# Side-chain swaps in a nanobody against an ArsR/SmtB metalloregulator

A proline in a short loop marks the site on this target, an ArsR/SmtB family metalloregulator from Gammaproteobacteria. Helices and strands surround it.

Target sequence: MNQIDISPLALFKCLAQDTRLKTLLLLSEKGPLCVCDLTESLKLSQPKISRHLADLRACQLVTDERRGKWVYYHLNPALPHWVTSVLNTTLNNNSEYLGEALSQLCCATTCD

Starting nanobody, the binder: QVQLQESGGGLVQAGGSLRLSCAASGRTFSKYNMGWFRQAPGKEREFVTAIAAYNGFTNYADSVKGRFTISRDNAKNTAYLQMNSLKPEDTAVYYCAGNSGWILYSSDFIDYWGQGTQVTVSS

Co-folded model of the target and the binder:
């Protein structure tokens, strides 16, 4: 698969917002999620989450896929390894940053 | 700590089927994303499929879409790989993988690997 070309500055500019960073880290941890999963996890309104997802799509960091009746957002599979490594290293070394968001996802999904 | 043990590998004729199992022990299985990788002789270990713990979302490598199905049974602490319409190109050692984060399209950050089970598809 061909990888997208994203500069370090473009990546970090896109990540320099709390909701966008948390969203990407949640996707790195949990895999694909729907908008309602993200609203429950981040305790933000659905319109705000949808706007942040649009910003992440514009940065080429996420894509979406329809599965059944729901749209799932996931990390762009074309991201170069250095980008996914930044996300994974951040997640693995900063568990407190996501702690509340992860606890609020619980075992059941509201999108289903 | 999680320990993973694969089973169900073997020799099968082209067009045949096998079901691999990956039994997990130690920690709570239900919170780990699970996946399967494979390694043919002389090649790098490659992604085959993954299933998310949170919502059961599945991904497949293009080479196996429509033929392979991943599933999990949290009550039995087991992940499964149903392999149908097997081809000689599917011959490899198959490794179960478990990860607290999502199993991305590479093996860079996998927490737990099984020992592997050989699958051989004869023509």
């Amino acid at each position: 698969m061909n990888q997208i070309d994203i500069s370090p500055l473009a990546l970090f500019k896109c990540l320099a917002q709390d909701t966008r960073l948390k969203t990407l880290l949640l996707l790195s941890e949990k895999g694909p999620l729907c908008v309602c999963d993200l609203t429950e996890s981040l305790k933000l309104s659905q319109p705000k989450i949808s706007r942040h997802l649009a910003d992440l799509r514009a940065c080429q960091l996420v894509t979406d896929e329809r599965r059944g009746k729901w749209v799932y957002y996931h990390l762009n599979p074309a991201l170069p390894h250095w980008v996914t490594s930044v996300l994974n290293t951040t997640l693995n070394n900063n568990s407190e940053y996501l702690g509340e968001a992860l606890s609020q996802l619980c075992c059941a999904t509201t999108c289903d | 700590q999680v320990q993973l043990q694969e089973s169900g590998g073997g020799l099968v004729q082209a067009g045949g089927s096998l079901r691999l199992s990956c039994a997990a022990s130690g920690r709570t299985f239900s919170k780990y994303n699970m996946g399967w990788f494979r390694q043919a002789p002389g090649k790098e270990r490659e992604f085959v499929t993954a299933i998310a713990a949170y919502n059961g979302f599945t991904n497949y490598a293009d080479s196996v879409k429509g033929r392979f199905t991943i599933s999990r049974d949290n009550a039995k602490n087991t992940a499964y790989l149903q392999m149908n319409s097997l081809k000689p190109e599917d011959t490899a050692v198959y490794y179960c993988a478990g990860n607290s984060g999502w199993i991305l399209y590479s093996s860079d950050f996998i927490d737990y690997w099984g020992q592997g089970t050989q699958v051989t598809v004869s023509s």

Numbering runs sequentially along each chain and follows no antibody scheme. All structures, and all gains or losses in binding, are computed predictions that no experiment has checked.

At the start, the binder's CDR2 and CDR3 loops both meet that proline, Pro32. Each mutant is made from, and compared with, the best design so far.

## 1. G101S, W102I and Y105W

In the binder's CDR3, Gly101 grazes the target's Ser28 and Glu29. Trp102 forms backbone hydrogen bonds with both and lies against the target's Gly31 and Pro32, while Tyr105 rests on its Pro77. The modelled interaction gets much weaker, and the mutant has no reliable placement. Isoleucine may cover the target loop less well than tryptophan, but the three swaps cannot be separated.

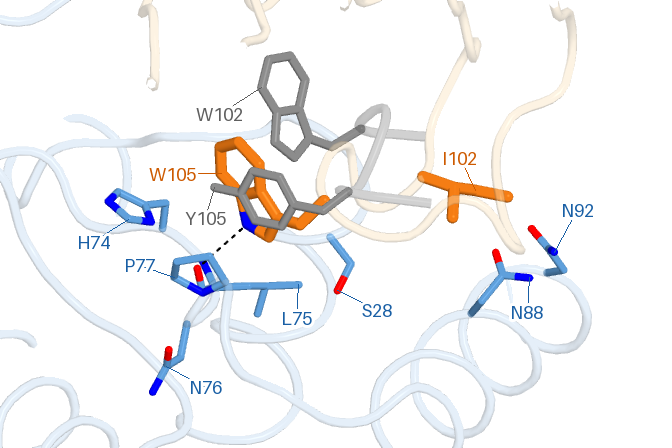
W102I and Y105W near the target's Ser28, Pro77 and Asn88, with old side chains gray, new ones orange and target residues blue. Here and below, any dashes link polar atoms that lie close in one sampled model; the text follows the consensus of the predictions, so the two can differ.

## 2. Y54F, S100R and G101N

The binder's Tyr54, in CDR2, contacts the target's Lys30, Leu33, Asp37 and Leu105, hydrogen-bonding to Asp37 and the backbone of Leu105 and Ala108. Ser100 and Gly101 only skim the target. Together the swaps strengthen the modelled interaction, and all are kept.

Phe54 loses the hydrogen bonds but retains most of the packing, and Arg100 adds little. Asn101 reaches the target's Glu29 and Leu91 and hydrogen-bonds to its Asn88. The binder's Ile103 gains packing, though Asn33 loses a hydrogen bond. A better-seated CDR3 may explain the gain.

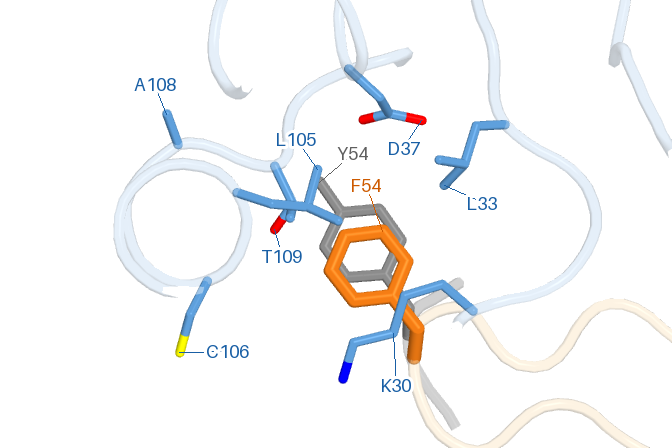
Y54F beside the target's Lys30, Leu33, Asp37 and Leu105.

## 3. I103V

The binder's Ile103 sits against the target's Ser28, Thr84, Leu87 and Asn88. With valine, the modelled interaction gets weaker. Val103 only brushes the target's Ser28 and Leu75, so a side chain one carbon shorter probably fails to fill this space. Isoleucine stays.

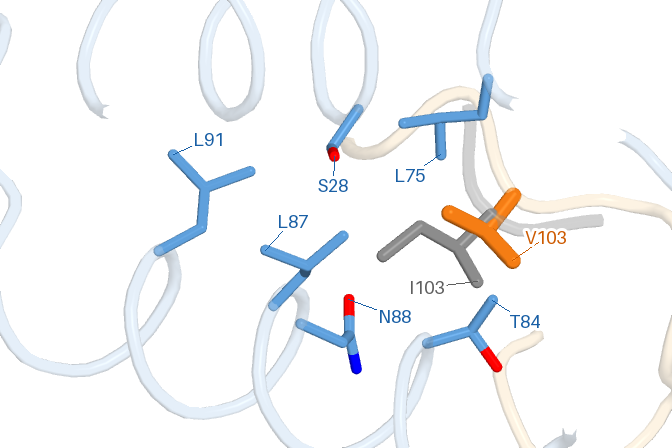
I103V among the target's Ser28, Thr84, Leu87 and Asn88.

## 4. F54R, N55R and F109Y

The binder's Phe54 touches the target's Lys30, Leu33 and Leu105, and Asn55 hydrogen-bonds to the backbone of Pro32. In CDR3, Phe109 covers the target's His81, Thr84, Ser85 and Asn88. The modelled interaction is essentially unchanged, and the swaps are not adopted.

Both arginines form salt bridges with the target's Asp37, Arg55 also reaches its Asp112, and Tyr109 hydrogen-bonds to its Ser85. Lost packing, including that of the binder's Trp102 against Pro32, may cancel these gains.

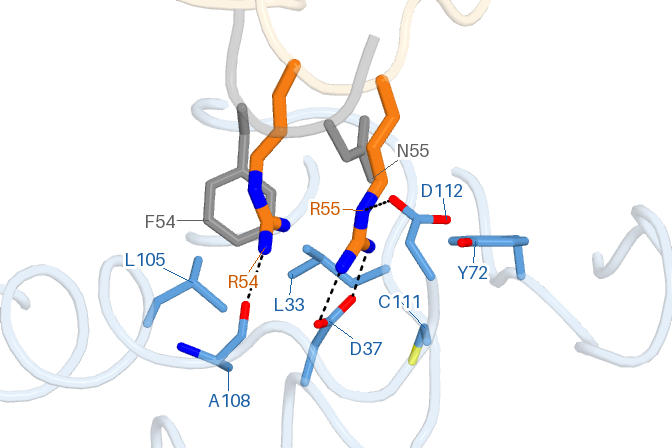
N55R and F54R near the target's Asp37, Tyr72 and Asp112.

## 5. N33G, N55L and F109T

The binder's Asn33, in CDR1, lightly touches the target's Glu29, Asn55 bonds to the Pro32 backbone, and Phe109 lies along the helix bearing Ser85. A much weaker modelled interaction follows, with no dependable binding geometry. Leucine's side chain cannot hydrogen-bond and threonine offers less surface than phenylalanine, so several losses may combine.

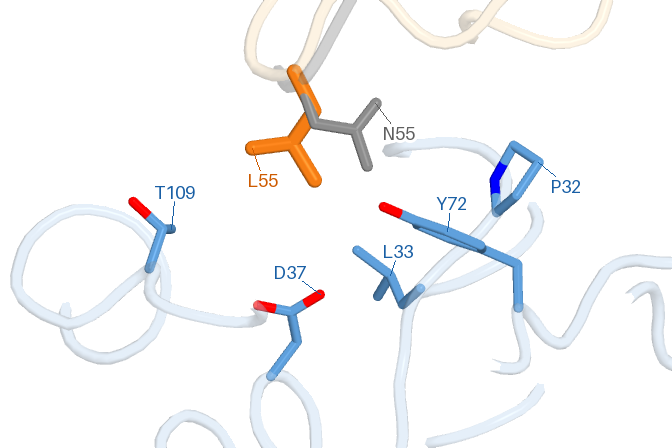
N55L, laid onto the earlier design's pose, near the target's Pro32, Leu33 and Asp37.

## 6. N55G, I103T and F109Y

The binder's Asn55 holds the target's Pro32 backbone, while Ile103 and Phe109 both meet its Thr84 and Asn88. The modelled interaction weakens sharply, and the complex cannot be placed with confidence. Glycine removes a hydrogen-bonding side chain, and threonine, like valine, may be too short at 103. Neither effect is isolated.

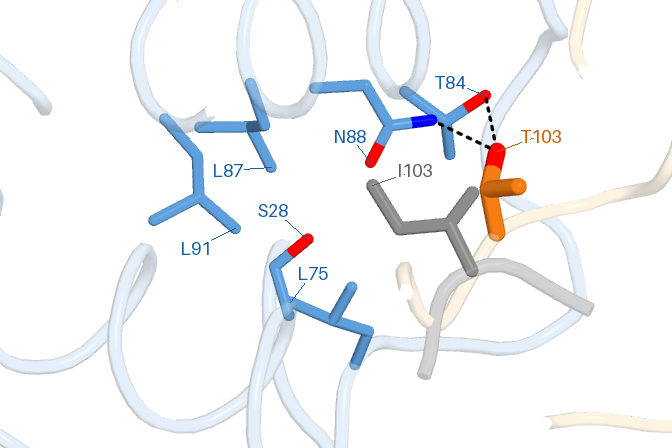
I103T among the target's Ser28, Thr84 and Leu87.

## 7. F54R and F109Y

These swaps recur without N55R, replacing the binder rings that meet the target around Leu33 and Ser85. This time the modelled interaction gets weaker.

Arg54 forms a salt bridge with the target's Asp37 but gives up Lys30 and Leu33. Tyr109 bonds to the target's Ser85 but leaves His81 and Thr84. The polar contacts apparently do not repay the lost packing. Comparison with mutant 4 suggests that Arg55 compensates in that setting.

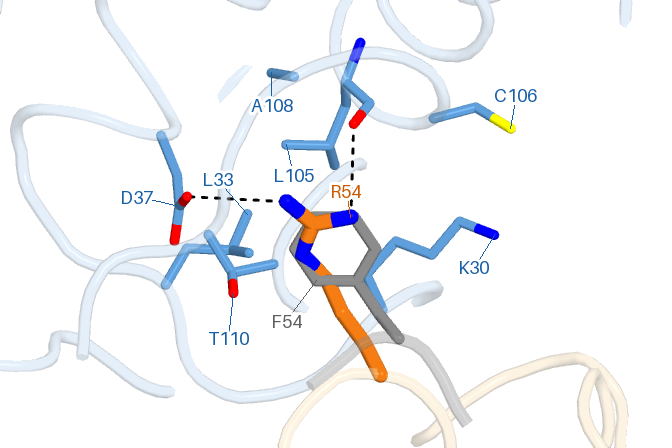
F54R beside the target's Lys30, Leu33, Asp37 and Leu105.

## 8. W102M

The binder's Trp102 pairs its backbone with the target's Ser28 and Glu29 and covers Gly31 and Pro32. This swap alone makes the modelled interaction much weaker and leaves no trustworthy pose. Methionine has the same backbone groups, so the broad, rigid indole ring is probably what holds this segment in place.

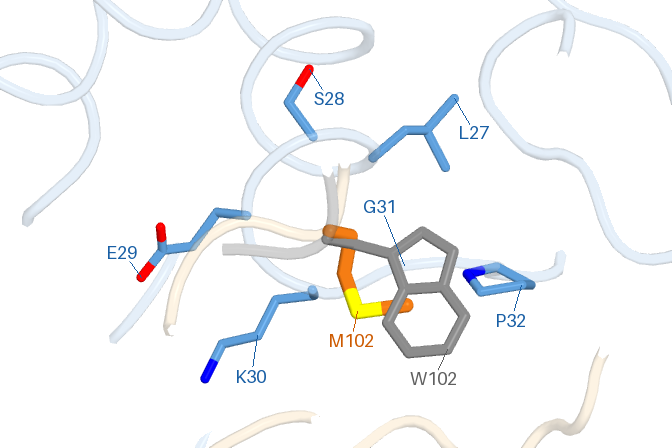
W102M at the target's Ser28, Glu29, Gly31 and Pro32.

## 9. Y105S

The binder's Tyr105 leans on the target's Pro77. The modelled interaction gets stronger with serine, which is carried forward. Ser105 makes only a glancing contact with the target's Thr84, so contacts do not explain the gain. A small residue may let CDR3 settle more easily.

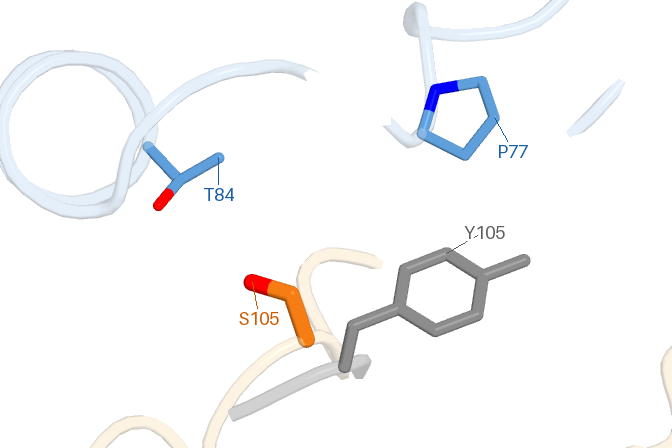
Y105S near the target's Pro77 and Thr84.

## 10. F54V and F109S

The binder's Phe54 lies against the target's Lys30, Leu33 and Leu105, and Phe109 against the helix from His81 to Asn88. Replacing both leaves the modelled interaction far weaker and the binder's position uncertain. The smaller side chains probably strip packing from two parts of the site at once.

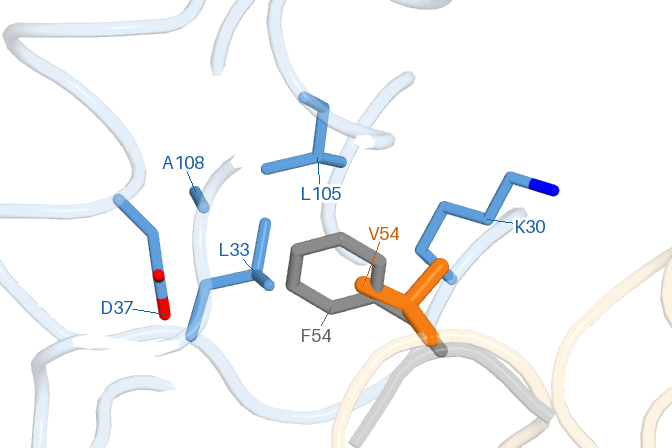
F54V near the target's Lys30, Leu33 and Leu105.

## 11. N99S, R100K and L104N

In the binder's CDR3, Asn99 and Leu104 have no persistent contact with the target, and Arg100 just grazes its Glu29. The result is a stronger modelled interaction, and this mutant becomes the best design so far.

The new residues touch no more than the old ones. Elsewhere, the binder's Asn33 regains its bond to the target's Glu29 backbone, Asn101 bonds to its Asn92, and Asp108 meets its His81, while Asn101 and Ile103 lose some packing. The benefit may come indirectly from loop shape.

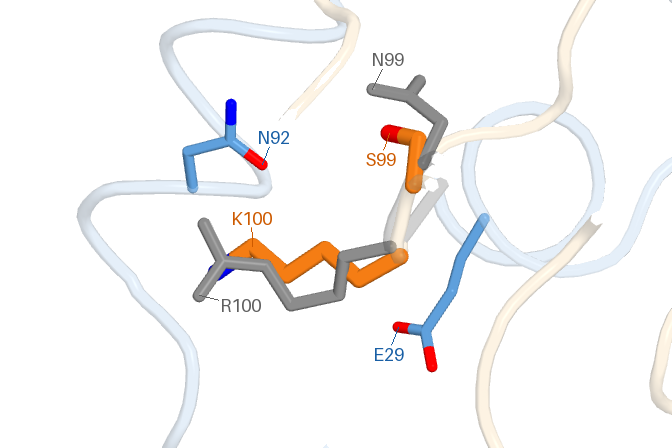
R100K and N99S with the target's Glu29 and Asn92.

## 12. F54Y, F57L and T58V

In the binder's CDR2, Phe54 touches the target's Lys30, Leu33, Asp37 and Leu105. Phe57 contacts the target's Pro32, Arg67 and Tyr72, and the Thr58 backbone bonds to Arg67. The modelled interaction weakens, so the swaps are dropped.

All these contacts survive, and Tyr54 adds a hydrogen bond to Asp37, which leaves the loss unexplained. Leucine may fit its patch less closely than a flat ring does.

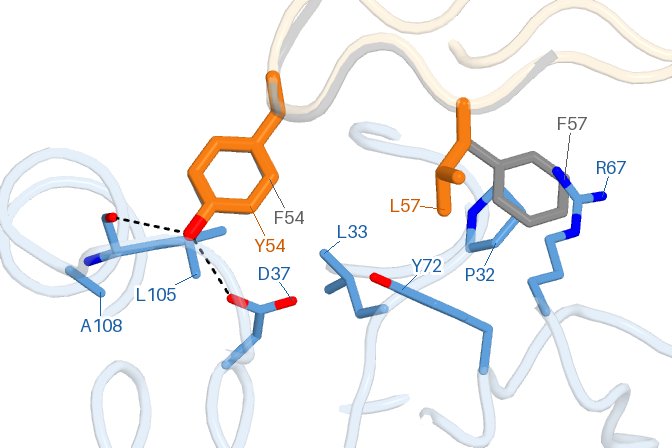
F54Y and F57L near the target's Pro32, Asp37, Arg67 and Tyr72.

## 13. N55F, T58E and W102E

The binder's Asn55 and Trp102 both engage the target's Pro32, and Thr58 bonds through its backbone to the target's Arg67. No credible pose emerges, and the modelled interaction is much weaker. Losing the indole could be enough, as in mutant 8, and glutamate also brings negative charge near the target's Glu29.

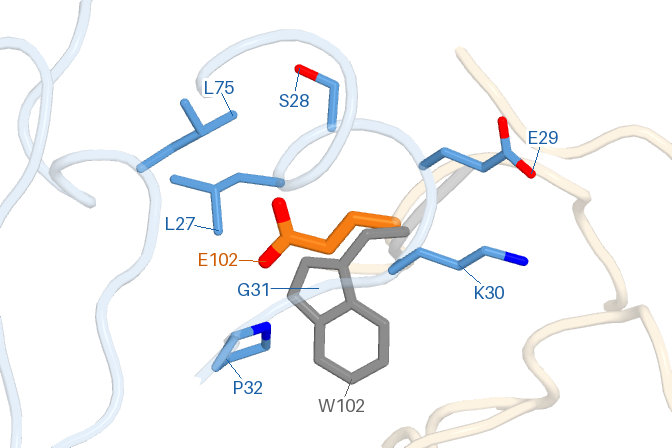
W102E, laid onto the earlier design's pose, near the target's Glu29, Gly31 and Pro32.

## 14. N33S, D108G and F109Y

The binder's Asn33 hydrogen-bonds to the target's Glu29 backbone, Asp108 bonds to its His81, and Phe109 rests on its Ser85 and Asn88. These swaps greatly weaken the modelled interaction.

Ser33 and Gly108 make no lasting contact. Tyr109 gains packing with His81 and a bond to Ser85, which apparently cannot offset the lost polar contacts or the flexibility glycine may add.

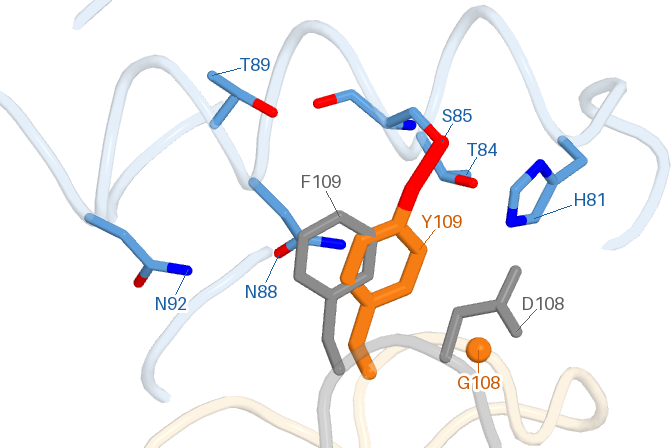
F109Y and D108G near the target's His81, Ser85 and Asn88.

## 15. N55R and K100F

The binder's Asn55 bonds to the target's Pro32 backbone, and Lys100 skims its Glu29. The modelled interaction comes out weaker.

Arg55 trades the Pro32 bond for a salt bridge with the target's Asp37 and contacts with its Thr109 and Thr110. Phe100 remains almost unengaged. Since Arg55 appeared helpful in mutant 4, the cost may lie in placing a nonpolar ring at 100, though this is not isolated.

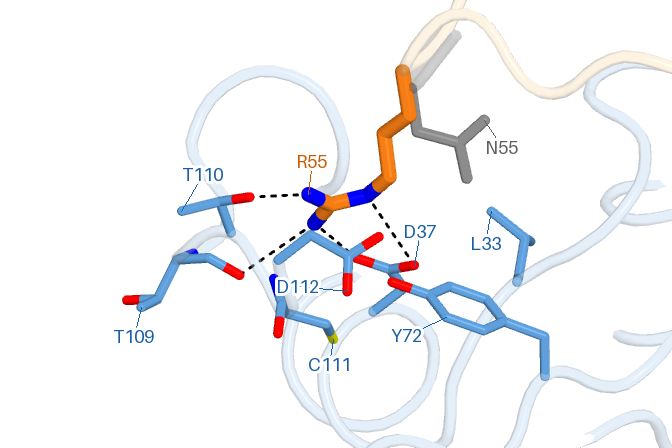
N55R near the target's Asp37, Thr109 and Thr110.

## 16. N33Q, S106D and F109I

The binder's Asn33 bonds to the target's Glu29 backbone, Ser106 brushes its His81, and Phe109 covers its Ser85 and Asn88. With all three swapped, the modelled interaction gets weaker.

Gln33 preserves its bond and Asp106 gains one to His81, but Ile109 scarcely reaches Asn88. The binder's Asn101 also loses its bond to Asn88, and Phe54 leaves the target's Lys30. Removing the ring at 109 is a plausible cause.

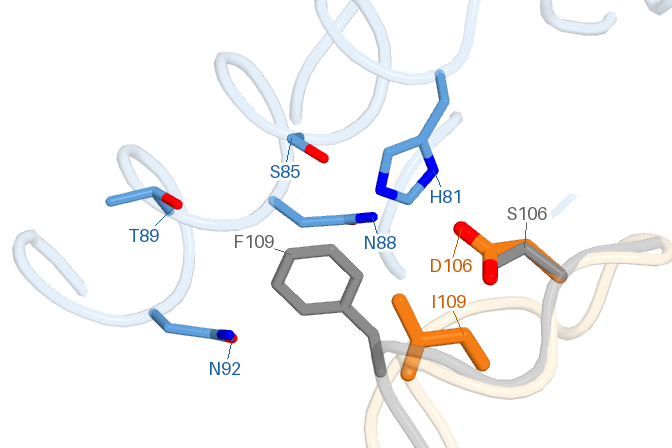
F109I and S106D near the target's His81, Ser85 and Asn88.

## 17. S106N and S107A

The binder's Ser106 lightly touches the target's His81, and Ser107 has no stable contact. The pair makes the modelled interaction stronger and is kept.

Asn106 lies against His81 and hydrogen-bonds to its backbone and to the target's Thr84 and Ser85. The binder's Ser105 now bonds to His81 in place of Asp108, while Ala107 makes no steady contact. An amide, both donor and acceptor, probably suits this polar helix face, although Ala107 may contribute through loop shape.

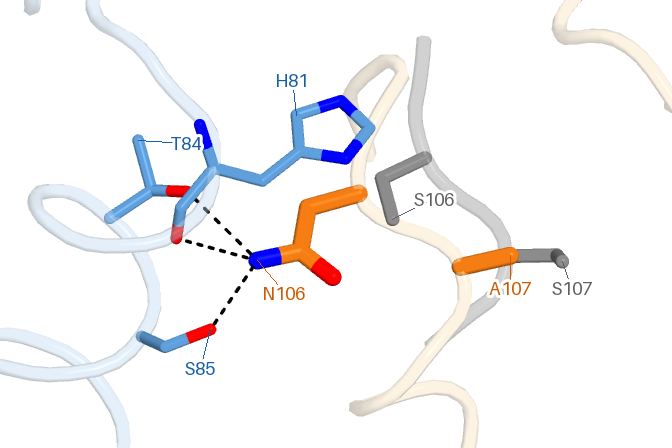
S106N and S107A beside the target's His81, Thr84 and Ser85.

## What the predictions favor

Mutant 17 is the best design overall, with a confidently predicted interface and a much stronger modelled interaction than the start. It carries Y54F, N99S, S100K, G101N, L104N, Y105S, S106N and S107A.

Final sequence: QVQLQESGGGLVQAGGSLRLSCAASGRTFSKYNMGWFRQAPGKEREFVTAIAAFNGFTNYADSVKGRFTISRDNAKNTAYLQMNSLKPEDTAVYYCAGSKNWINSNADFIDYWGQGTQVTVSS

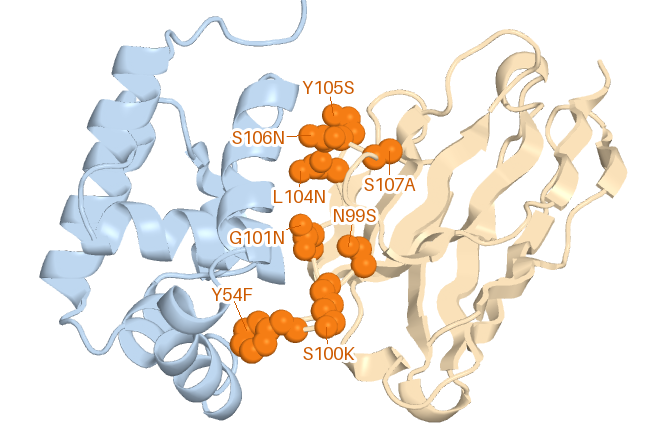
The final complex, with the target pale blue, the binder pale orange and side chains that differ from the start as orange spheres.

The predictions favor aromatic rings at four binder positions: Trp102 over the target's Gly31 and Pro32, Phe54 against Leu33 and Leu105, Phe57 against Pro32, Arg67 and Tyr72, and Phe109 against Ser85 and Asn88. Only the tryptophan is tested by a lone swap. Binder position 103 prefers isoleucine to valine, and 105 prefers serine to tyrosine.

Around the rings, the favored design uses neutral hydrogen-bonding groups. The binder's Asn33 and Asn55 hold the target's backbone at Glu29 and Pro32, and the Thr58 backbone meets its Arg67. Asn101 engages the target's Asn88 and Asn92, and Asn106 its His81, Thr84 and Ser85. Evidence for these comes from combined swaps.

The predictions argue against replacing the binder's Trp102, shrinking its side chains at 54, 103 or 109, and trading packing for a salt bridge or an extra hydroxyl bond.